# Side-chain swaps in an antibody Fv against a Bdellovibrio Hpt domain

The target was an Hpt domain-containing protein from Bdellovibrio sp.

Target sequence: MSEKIDIPLDARLKYVERRKQDLADCRTAISKLDFKCLERVGHQIKGNATTFGFDELSTIAIEMENQALKKDVEKLKTTLKKFETYLARLK

Starting Fv, numbered sequentially along each chain: VH: EVQLVESGGGLVQPGGSLRLSCAASGYTIDDDNTHWVRQAPGKGLEWVGMIIAQEDFTRFNPNFKDRFTISADTSKNTAYLQMNSLRAEDTAVYYCATTQGYGGQLDYWGQGTLVTVSS VL: DIQMTQSPSSLSASVGDRVTITCKSSQSLYFSGFKKDFLAWYQQKPGKAPKLLIYWADKLESGVPSRFSGSGSGTDFTLTISSLQPEDFATYYCQQTVGTNYTFGQGTKVEIK

Folding the sequences together gives this model.
């Protein structure tokens, strides 16, 4: 957690749990080629992750949003693995 | 086109309460952060606080934390600023604004609504 | 809180002059993960809402004239108007978005002679 962020523990834990659900939703979205879902989730995380001290997650979300706009399925698969790996480190 | 329209300003007595509305159009408030900024007559800008509506999470300038609350109603695409225990120094134009990037900057602003706290 | 100090508080200049406004923060605004400083500049004309000019310290907002530029990193930032125009009469504010309180500088009023 960044020293610049003062977030209650329960708010941080809820945030992380919602991101795990987002990852599951994104995996479903990519299998259905639902790029709008990937774009929207990427946009939301891009804009809020730094508030909760998750700067790297924001950069992953920026990548995901851009790749969804370009409909780049192979890069999206790679970025979803980054997303999964990042969330696993937060346990 | 992104638009923000504040409403609910007016004259209120010291110690009173007032709720301001920020009606958004051209985007969904669940997708972006919504801020309140105020400006007393002839003075500079003062950040009041923000809401991340998707997360139901608020953050405040410490000067307002005990008296002001921020909420959102996503079904109406509207954010609210509830102001309680108002004082003369709370007289200001209140703006809502939104961040649509990742740097926290205020990309779009409403026109403002005037709150006057006076006997 | 991160304190933001602008200077000067006001200035008078002629059309065509180069104008510089400085903003200093009490803590670094640089995020290494983004390679960006979270510093924005706003213009506010009398009776109007503020308008975003610059974000990430040096990125020009779409639709803003190219005579506006931002520079600096860490704690020291500058807004430059390369050739002042009559419509640039306004008050300018910097803002940091790093801390928990997104504080503004006190503002710089630019008056056209």
């Amino acid at each position: 957690m960044s020293e610049k962020i003062d977030i209650p523990l329960d708010a941080r834990l809820k945030y992380v749990e919602r991101r795990k659900q987002d990852l599951a939703d994104c995996r479903t979205a990519i299998s259905k080629l639902d790029f709008k879902c990937l774009e929207r989730v990427g946009h939301q995380i891009k804009g809020n992750a730094t508030t909760f001290g998750f700067d790297e997650l924001s950069t992953i979300a920026i990548e995901m949003e851009n790749q969804a706009l370009k409909k780049d399925v192979e890069k999206l698969k790679t970025t979803l693995k980054k997303f999964e790996t990042y969330l696993a480190r937060l346990k | 086109e992104v638009q923000l329209v504040e409403s609910g300003g007016g004259l209120v007595q010291p110690g009173g309460s007032l709720r301001l509305s920020c009606a958004a159009s051209g985007y969904t408030i669940d997708d972006d952060n919504t801020h309140w900024v105020r400006q007393a007559p002839g003075k500079g800008l003062e950040w009041v606080g923000m809401i991340i509506a998707q997360e139901d999470f608020t953050r405040f300038n410490p000067n307002f934390k005990d008296r002001f609350t921020i909420s959102a109603d996503t079904s109406k695409n509207t954010a609210y600023l509830q102001m309680n225990s108002l004082r003369a120094e709370d007289t200001a134009v209140y703006y809502c604004a939104t961040t649509q990037g990742y740097g926290g900057q205020l990309d779009y602003w409403g026109q403002g609504t005037l709150v006057t706290v006076s006997s | 809180d991160i304190q933001m100090t602008q200077s000067p508080s006001s200035l008078s200049a002629s059309v065509g002059d180069r104008v510089t406004i400085t903003c200093k923060s009490s803590q670094s605004l640089y995020f290494s993960g983004f390679k960006k400083d979270f510093l924005a500049w706003y213009q506010q004309k009398p009776g109007k809402a503020p308008k975003l000019l610059i974000y990430w310290a040096d990125k020009l907002e779409s639709g803003v004239p190219s005579r506006f530029s931002g520079s600096g990193s860490g704690t020291d930032f500058t807004l430059t108007i390369s050739s002042l125009q009559p419509e640039d009469f306004a008050t300018y504010y910097c803002q940091q978005t790093v801390g928990t309180n997104y504080t503004f500088g006190q503002g710089t009023k630019v008056e056209i002679k």

Every structure and outcome described here was computed rather than measured.

## The heavy-chain loops

When heavy Glu55Asp was modeled, the complex with the target was greatly destabilized. In the starting design, this CDR-H2 glutamate formed salt bridges with target Arg18 and Arg19 and packed against Tyr15, Arg18 and Phe52. With aspartate, the Fv could not be placed reliably. Aspartate keeps the charge but is one methylene shorter, so reach probably mattered here.

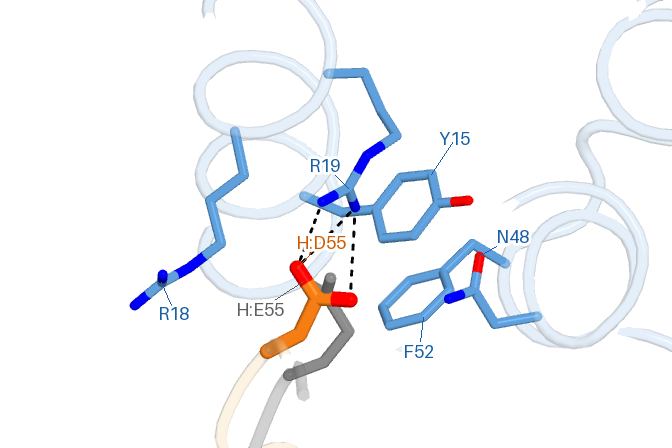
Heavy Glu55Asp near target Tyr15, Arg18, Arg19 and Phe52, with the old side chain in gray, the new one in orange and target residues in blue. Throughout, dashed lines are the polar contacts of just the one model drawn; some don't hold up in repeat predictions, and the text doesn't count them.

The second design combined heavy Asp31Thr with heavy Tyr102Ile and was flagged for a possible large loss of affinity. Asp31 had rested against target Arg40 and Gln44, hydrogen bonding to the latter, while Tyr102 in CDR-H3 lay against target Lys46 and Ile62. No dependable binding arrangement emerged. The design had given up both an acid beside an arginine and a broad aromatic ring, and either loss could have been responsible.

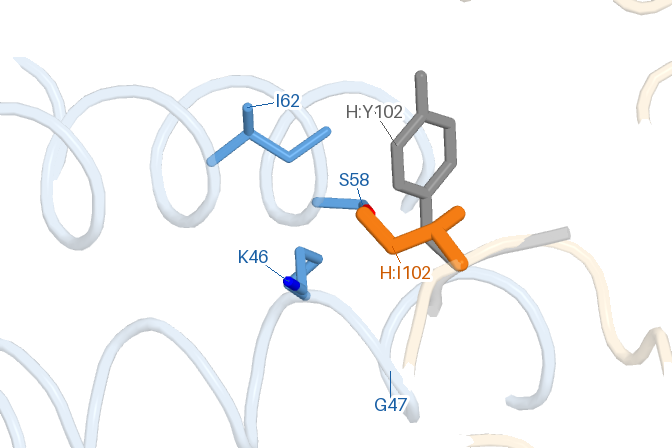
Heavy Tyr102Ile, laid onto the earlier design's pose, near target Lys46, Gly47, Ser58 and Ile62.

## Light-chain contacts and their surroundings

Compared with the starting design, the light Gly33Ser variant ranked far higher for predicted binding. The CDR-L1 glycine had only grazed target Thr59, whereas serine settled against target Asp55. So modest a contact hardly explains the size of the gain. Serine restricts the backbone more than glycine does, and it may have steadied the loop carrying light Phe31 and Phe34. This design became the incumbent, the best so far and the base for further swaps.

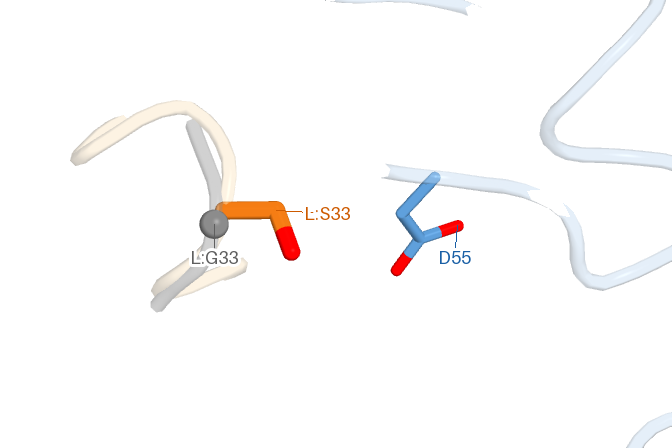
Light Gly33Ser beside target Asp55.

The modeled complex suggested that light Phe34Trp loosened binding considerably. Phenylalanine had spread across target Asp55, Ser58, Thr59 and Ile62, but tryptophan retained only Ser58. Elsewhere, heavy Gln54 lost its contacts with target Gln44 and Asn48, and heavy Asp30 gained a backbone hydrogen bond to Gln44. The larger ring apparently fitted this helical surface poorly and may have shifted the whole Fv. Phe34 was kept.

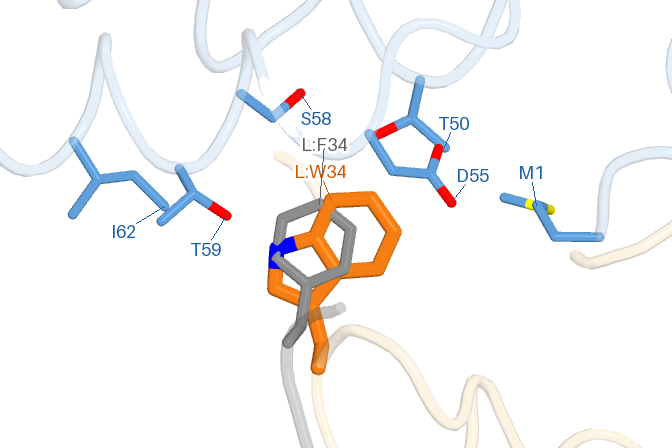
Light Phe34Trp among target Thr50, Asp55, Ser58, Thr59 and Ile62.

When heavy Asp32Asn and light Thr100Asn were modeled together, the stability of the complex was essentially unaffected. Heavy Asn32 preserved the aspartate's hydrogen bond to target His43, though not its packing. In CDR-L3, where threonine had just brushed target Lys4, Asn100 hydrogen bonded to Glu3 and the backbone of Lys4 and Asp6, and it packed against Ile5. Light Gln27 also bonded to the Glu3 backbone, but light Asp1 came near that residue's like charge.

Gains and losses may have canceled, or bonds to the target's probably flexible N-terminal segment may have been worth little. Neither swap was retained.

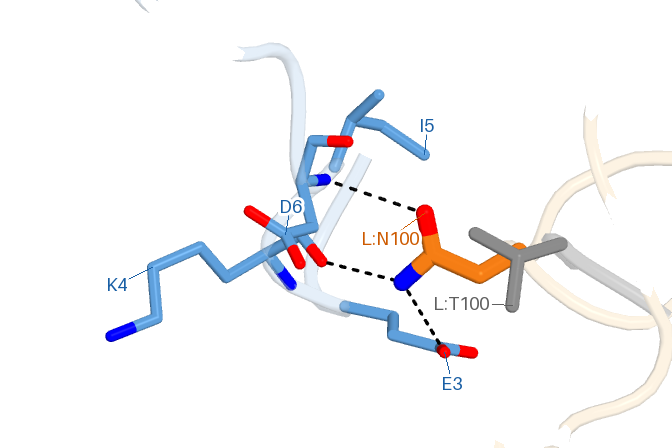
Light Thr100Asn beside target Glu3, Lys4, Ile5 and Asp6.

Light Phe31Tyr was flagged as probably neutral for predicted affinity. Phenylalanine had leaned on target Asp55, and tyrosine touched both Asp55 and Thr50. The ring was preserved and the added hydroxyl found no hydrogen-bond partner on the target, which may explain the tie. The incumbent stood.

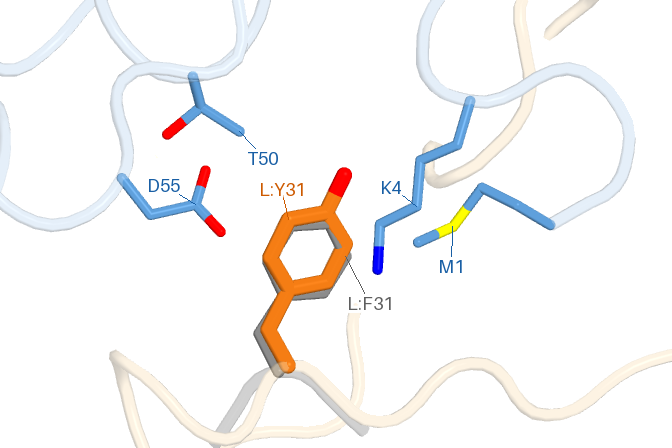
Light Phe31Tyr near target Lys4, Thr50 and Asp55.

## The helix bearing target His43

Against the incumbent, the heavy Asp32Thr variant ranked far lower for predicted binding. Aspartate had hydrogen bonded to target His43 and packed against it, while threonine scarcely reached it. The hydroxyl of threonine sits closer to the backbone than the oxygens of aspartate or asparagine, and it was probably too short to make the bond.

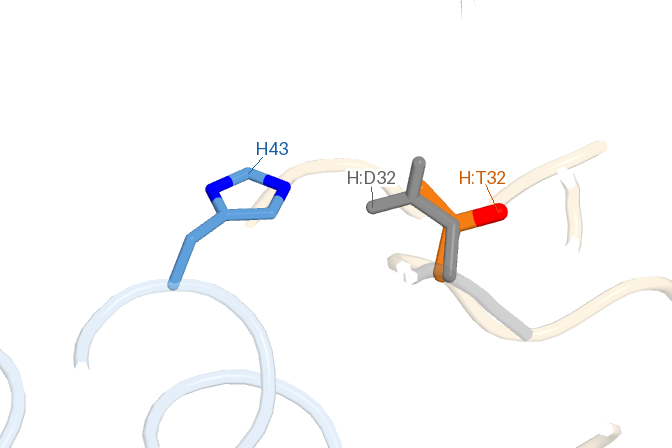
Heavy Asp32Thr beside target His43.

The next design paired heavy Asp32Thr with light Gln27Tyr, and the modeled complex suggested looser binding than the incumbent's. Thr32 again made only marginal contact with target His43. Neither glutamine nor tyrosine at light position 27 engaged the target consistently. The loss was smaller than with Asp32Thr alone, a difference the contacts did not explain, and both swaps were dropped.

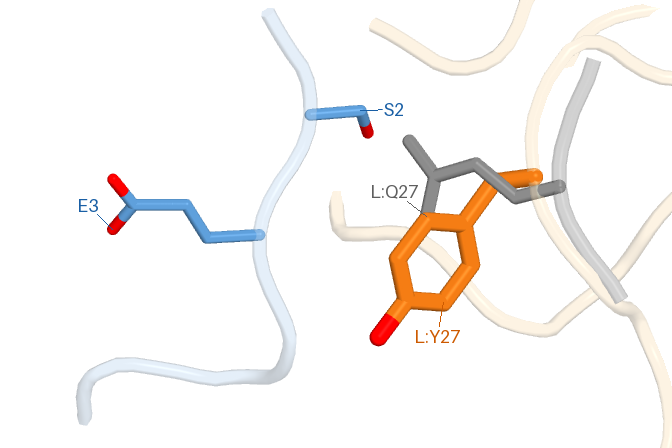
Light Gln27Tyr near target Ser2 and Glu3.

When heavy Asn33Thr and heavy Ile52Ser were modeled together, the complex was strongly destabilized. Asn33 had hydrogen bonded to the backbone of target Gly47, and Ile52 had covered neighboring Asn48 and Thr51. The variant had no trustworthy placement on the target. Threonine may have fallen short of the backbone, and serine offered little nonpolar surface, but their effects could not be separated.

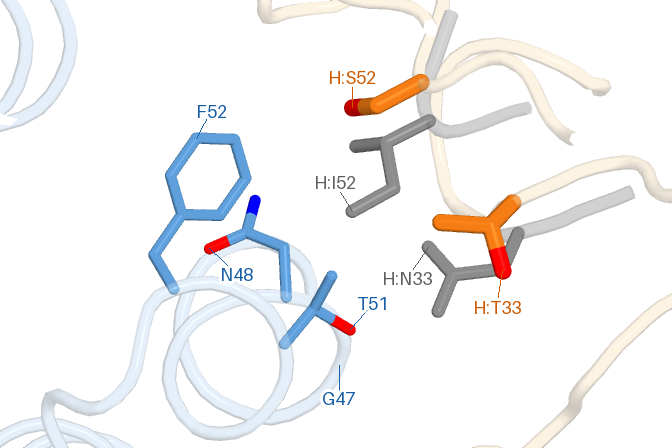
Heavy Ile52Ser and Asn33Thr near target Gly47, Asn48, Thr51 and Phe52.

Heavy Asp32Leu drew a flag for a possible steep fall in affinity. Leucine still packed against target His43, but it could not hydrogen bond to the ring as aspartate had. Threonine and leucine both lost this bond and fared poorly, whereas the design containing asparagine kept it and held level. The bond therefore seemed more important than either packing or a full negative charge.

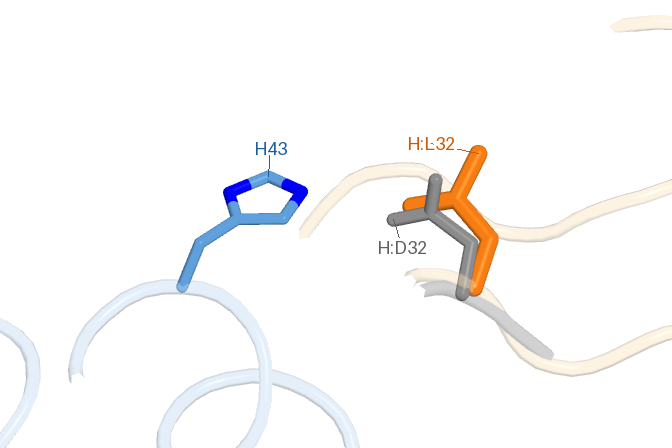
Heavy Asp32Leu beside target His43.

The design carrying heavy Gln100Ser and heavy Tyr102Gln ranked far below the incumbent for predicted binding. Position 100 only skimmed target His43 and Lys46 with either residue. Gln102 maintained the tyrosine's contacts with Lys46 and Ile62 and added a hydrogen bond to Ser58, while heavy Asp31 gained a backbone bond to His43.

Packing was lost, however, between heavy Asp32 and target His43, heavy Phe57 and target Ala11, and light Phe34 and target Thr59. A flexible amide may have been a poor substitute for a flat ring, although the swap at position 100 could also have contributed.

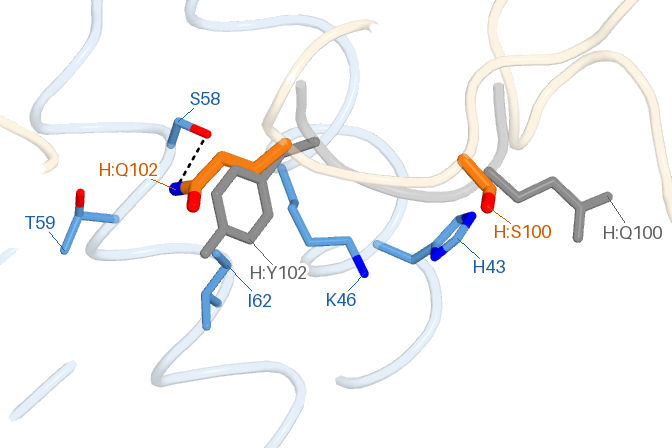
Heavy Tyr102Gln and Gln100Ser near target His43, Lys46, Ser58, Thr59 and Ile62.

The modeled complex suggested that heavy Gly101His left binding about the same. Glycine and histidine both made only glancing contact with target Lys46 and Gly47. There was apparently room for the ring but little for it to engage, and the incumbent kept its glycine.

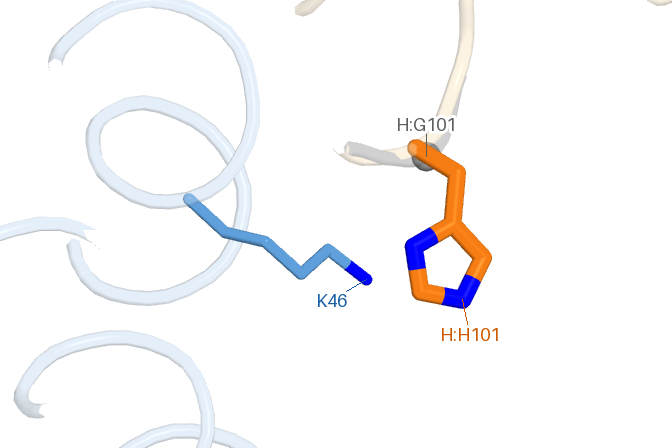
Heavy Gly101His beside target Lys46.

## CDR-H2 and the target's arginines

When heavy Glu55Arg was modeled, the complex was severely destabilized. The swap put a positive charge where glutamate had paired with target Arg18 and Arg19, and no credible arrangement was found. Repulsion was the likely cause. Together with the aspartate result, this implied that the site required both a negative charge and sufficient length.

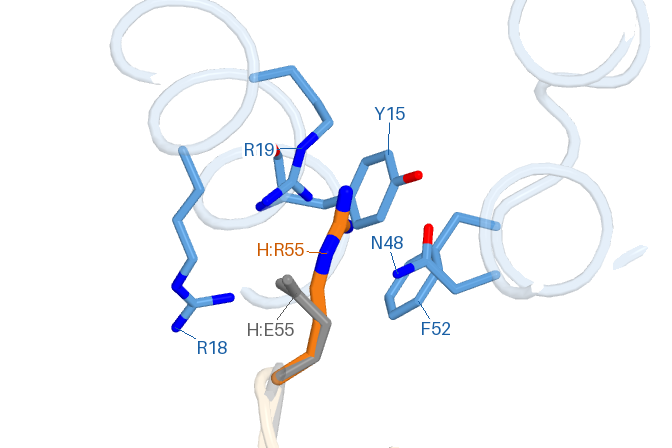
Heavy Glu55Arg, laid onto the earlier design's pose, near target Tyr15, Arg18, Arg19 and Phe52.

Heavy Thr28Asp with heavy Gln54Thr was flagged for a possible gain in affinity. Thr28 had barely met target Arg40, whereas Asp28 formed a salt bridge with it. Gln54 had packed against target Gln44 and hydrogen bonded to Gln44 and Asn48, but Thr54 only brushed these residues and Arg18. Heavy Asp30 and Asp31 gained backbone hydrogen bonds to Gln44 and His43, respectively, and heavy Asp32 lost its packing against His43.

The salt bridge was a plausible source of the gain, but the shorter residue at position 54 might also have let CDR-H1 settle against the helix. Neither swap was tested alone, and both passed into the new incumbent.

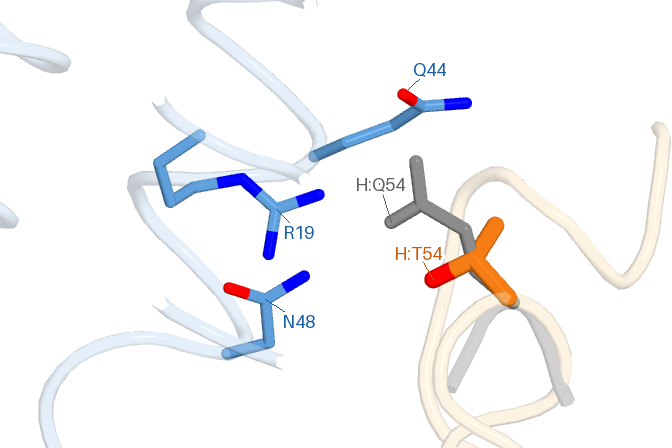
Heavy Gln54Thr near target Arg19, Gln44 and Asn48.

Measured against this incumbent's predicted binding, the heavy Ile52Gln variant ranked far lower. Glutamine packed against target Asn48 and Thr51, as isoleucine had, and added a hydrogen bond to Thr51. On the light chain, Phe31 exchanged target Thr50 for Lys4, and Phe34 lost Ile62. One new bond may not have repaid the cost of burying a polar amide and disturbing the distant packing. Ile52 was retained.

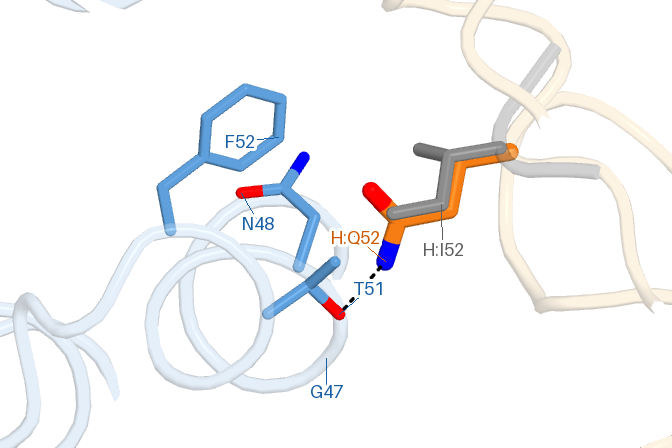
Heavy Ile52Gln among target Gly47, Asn48, Thr51 and Phe52.

## The interface as a whole

The best design carried light Gly33Ser, heavy Thr28Asp and heavy Gln54Thr. Its interface was modeled with confidence, and its predicted binding was far better than that of the starting Fv.

Final sequence: VH: EVQLVESGGGLVQPGGSLRLSCAASGYDIDDDNTHWVRQAPGKGLEWVGMIIATEDFTRFNPNFKDRFTISADTSKNTAYLQMNSLRAEDTAVYYCATTQGYGGQLDYWGQGTLVTVSS VL: DIQMTQSPSSLSASVGDRVTITCKSSQSLYFSSFKKDFLAWYQQKPGKAPKLLIYWADKLESGVPSRFSGSGSGTDFTLTISSLQPEDFATYYCQQTVGTNYTFGQGTKVEIK

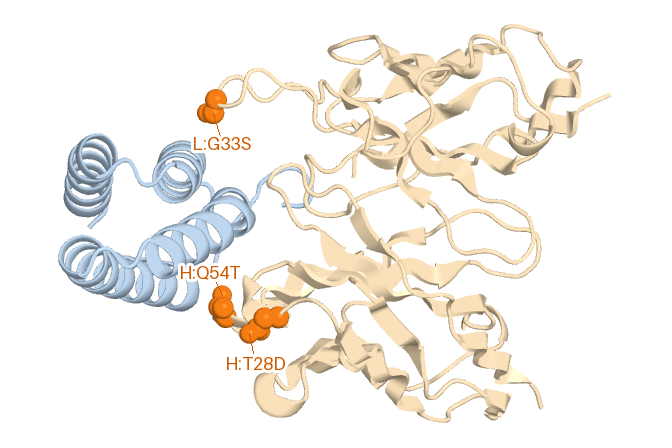
The final complex, with the target in pale blue, the Fv in pale orange and side chains differing from the start as orange spheres.

The predictions favored acids facing the target's arginines: glutamate at heavy 55 for Arg18 and Arg19, and aspartates at heavy 28 and 31 for Arg40. They also favored a hydrogen-bonding side chain at heavy 32 long enough to reach target His43. Heavy Asn33 bonded to the backbone of target Gly47, although it was changed only as part of a pair.

For packing, the predictions favored nonpolar isoleucine at heavy 52 over target Asn48 and Thr51, and phenylalanine at light 34 along the helix from target Asp55 to Ile62, with serine beside it at light 33. Both designs that replaced heavy Tyr102 fared poorly, though each carried a second swap. Heavy Phe57, against target Ile7, Ala11, Thr51 and Phe52, and heavy Arg59, bonded to the Thr51 backbone, were never varied.

The predictions disfavored shortening or reversing the charged side chain at heavy 55, losing the bond to target His43, making heavy 52 polar and enlarging light 34. They gave little reason to add hydrogen bonds at the expense of established packing.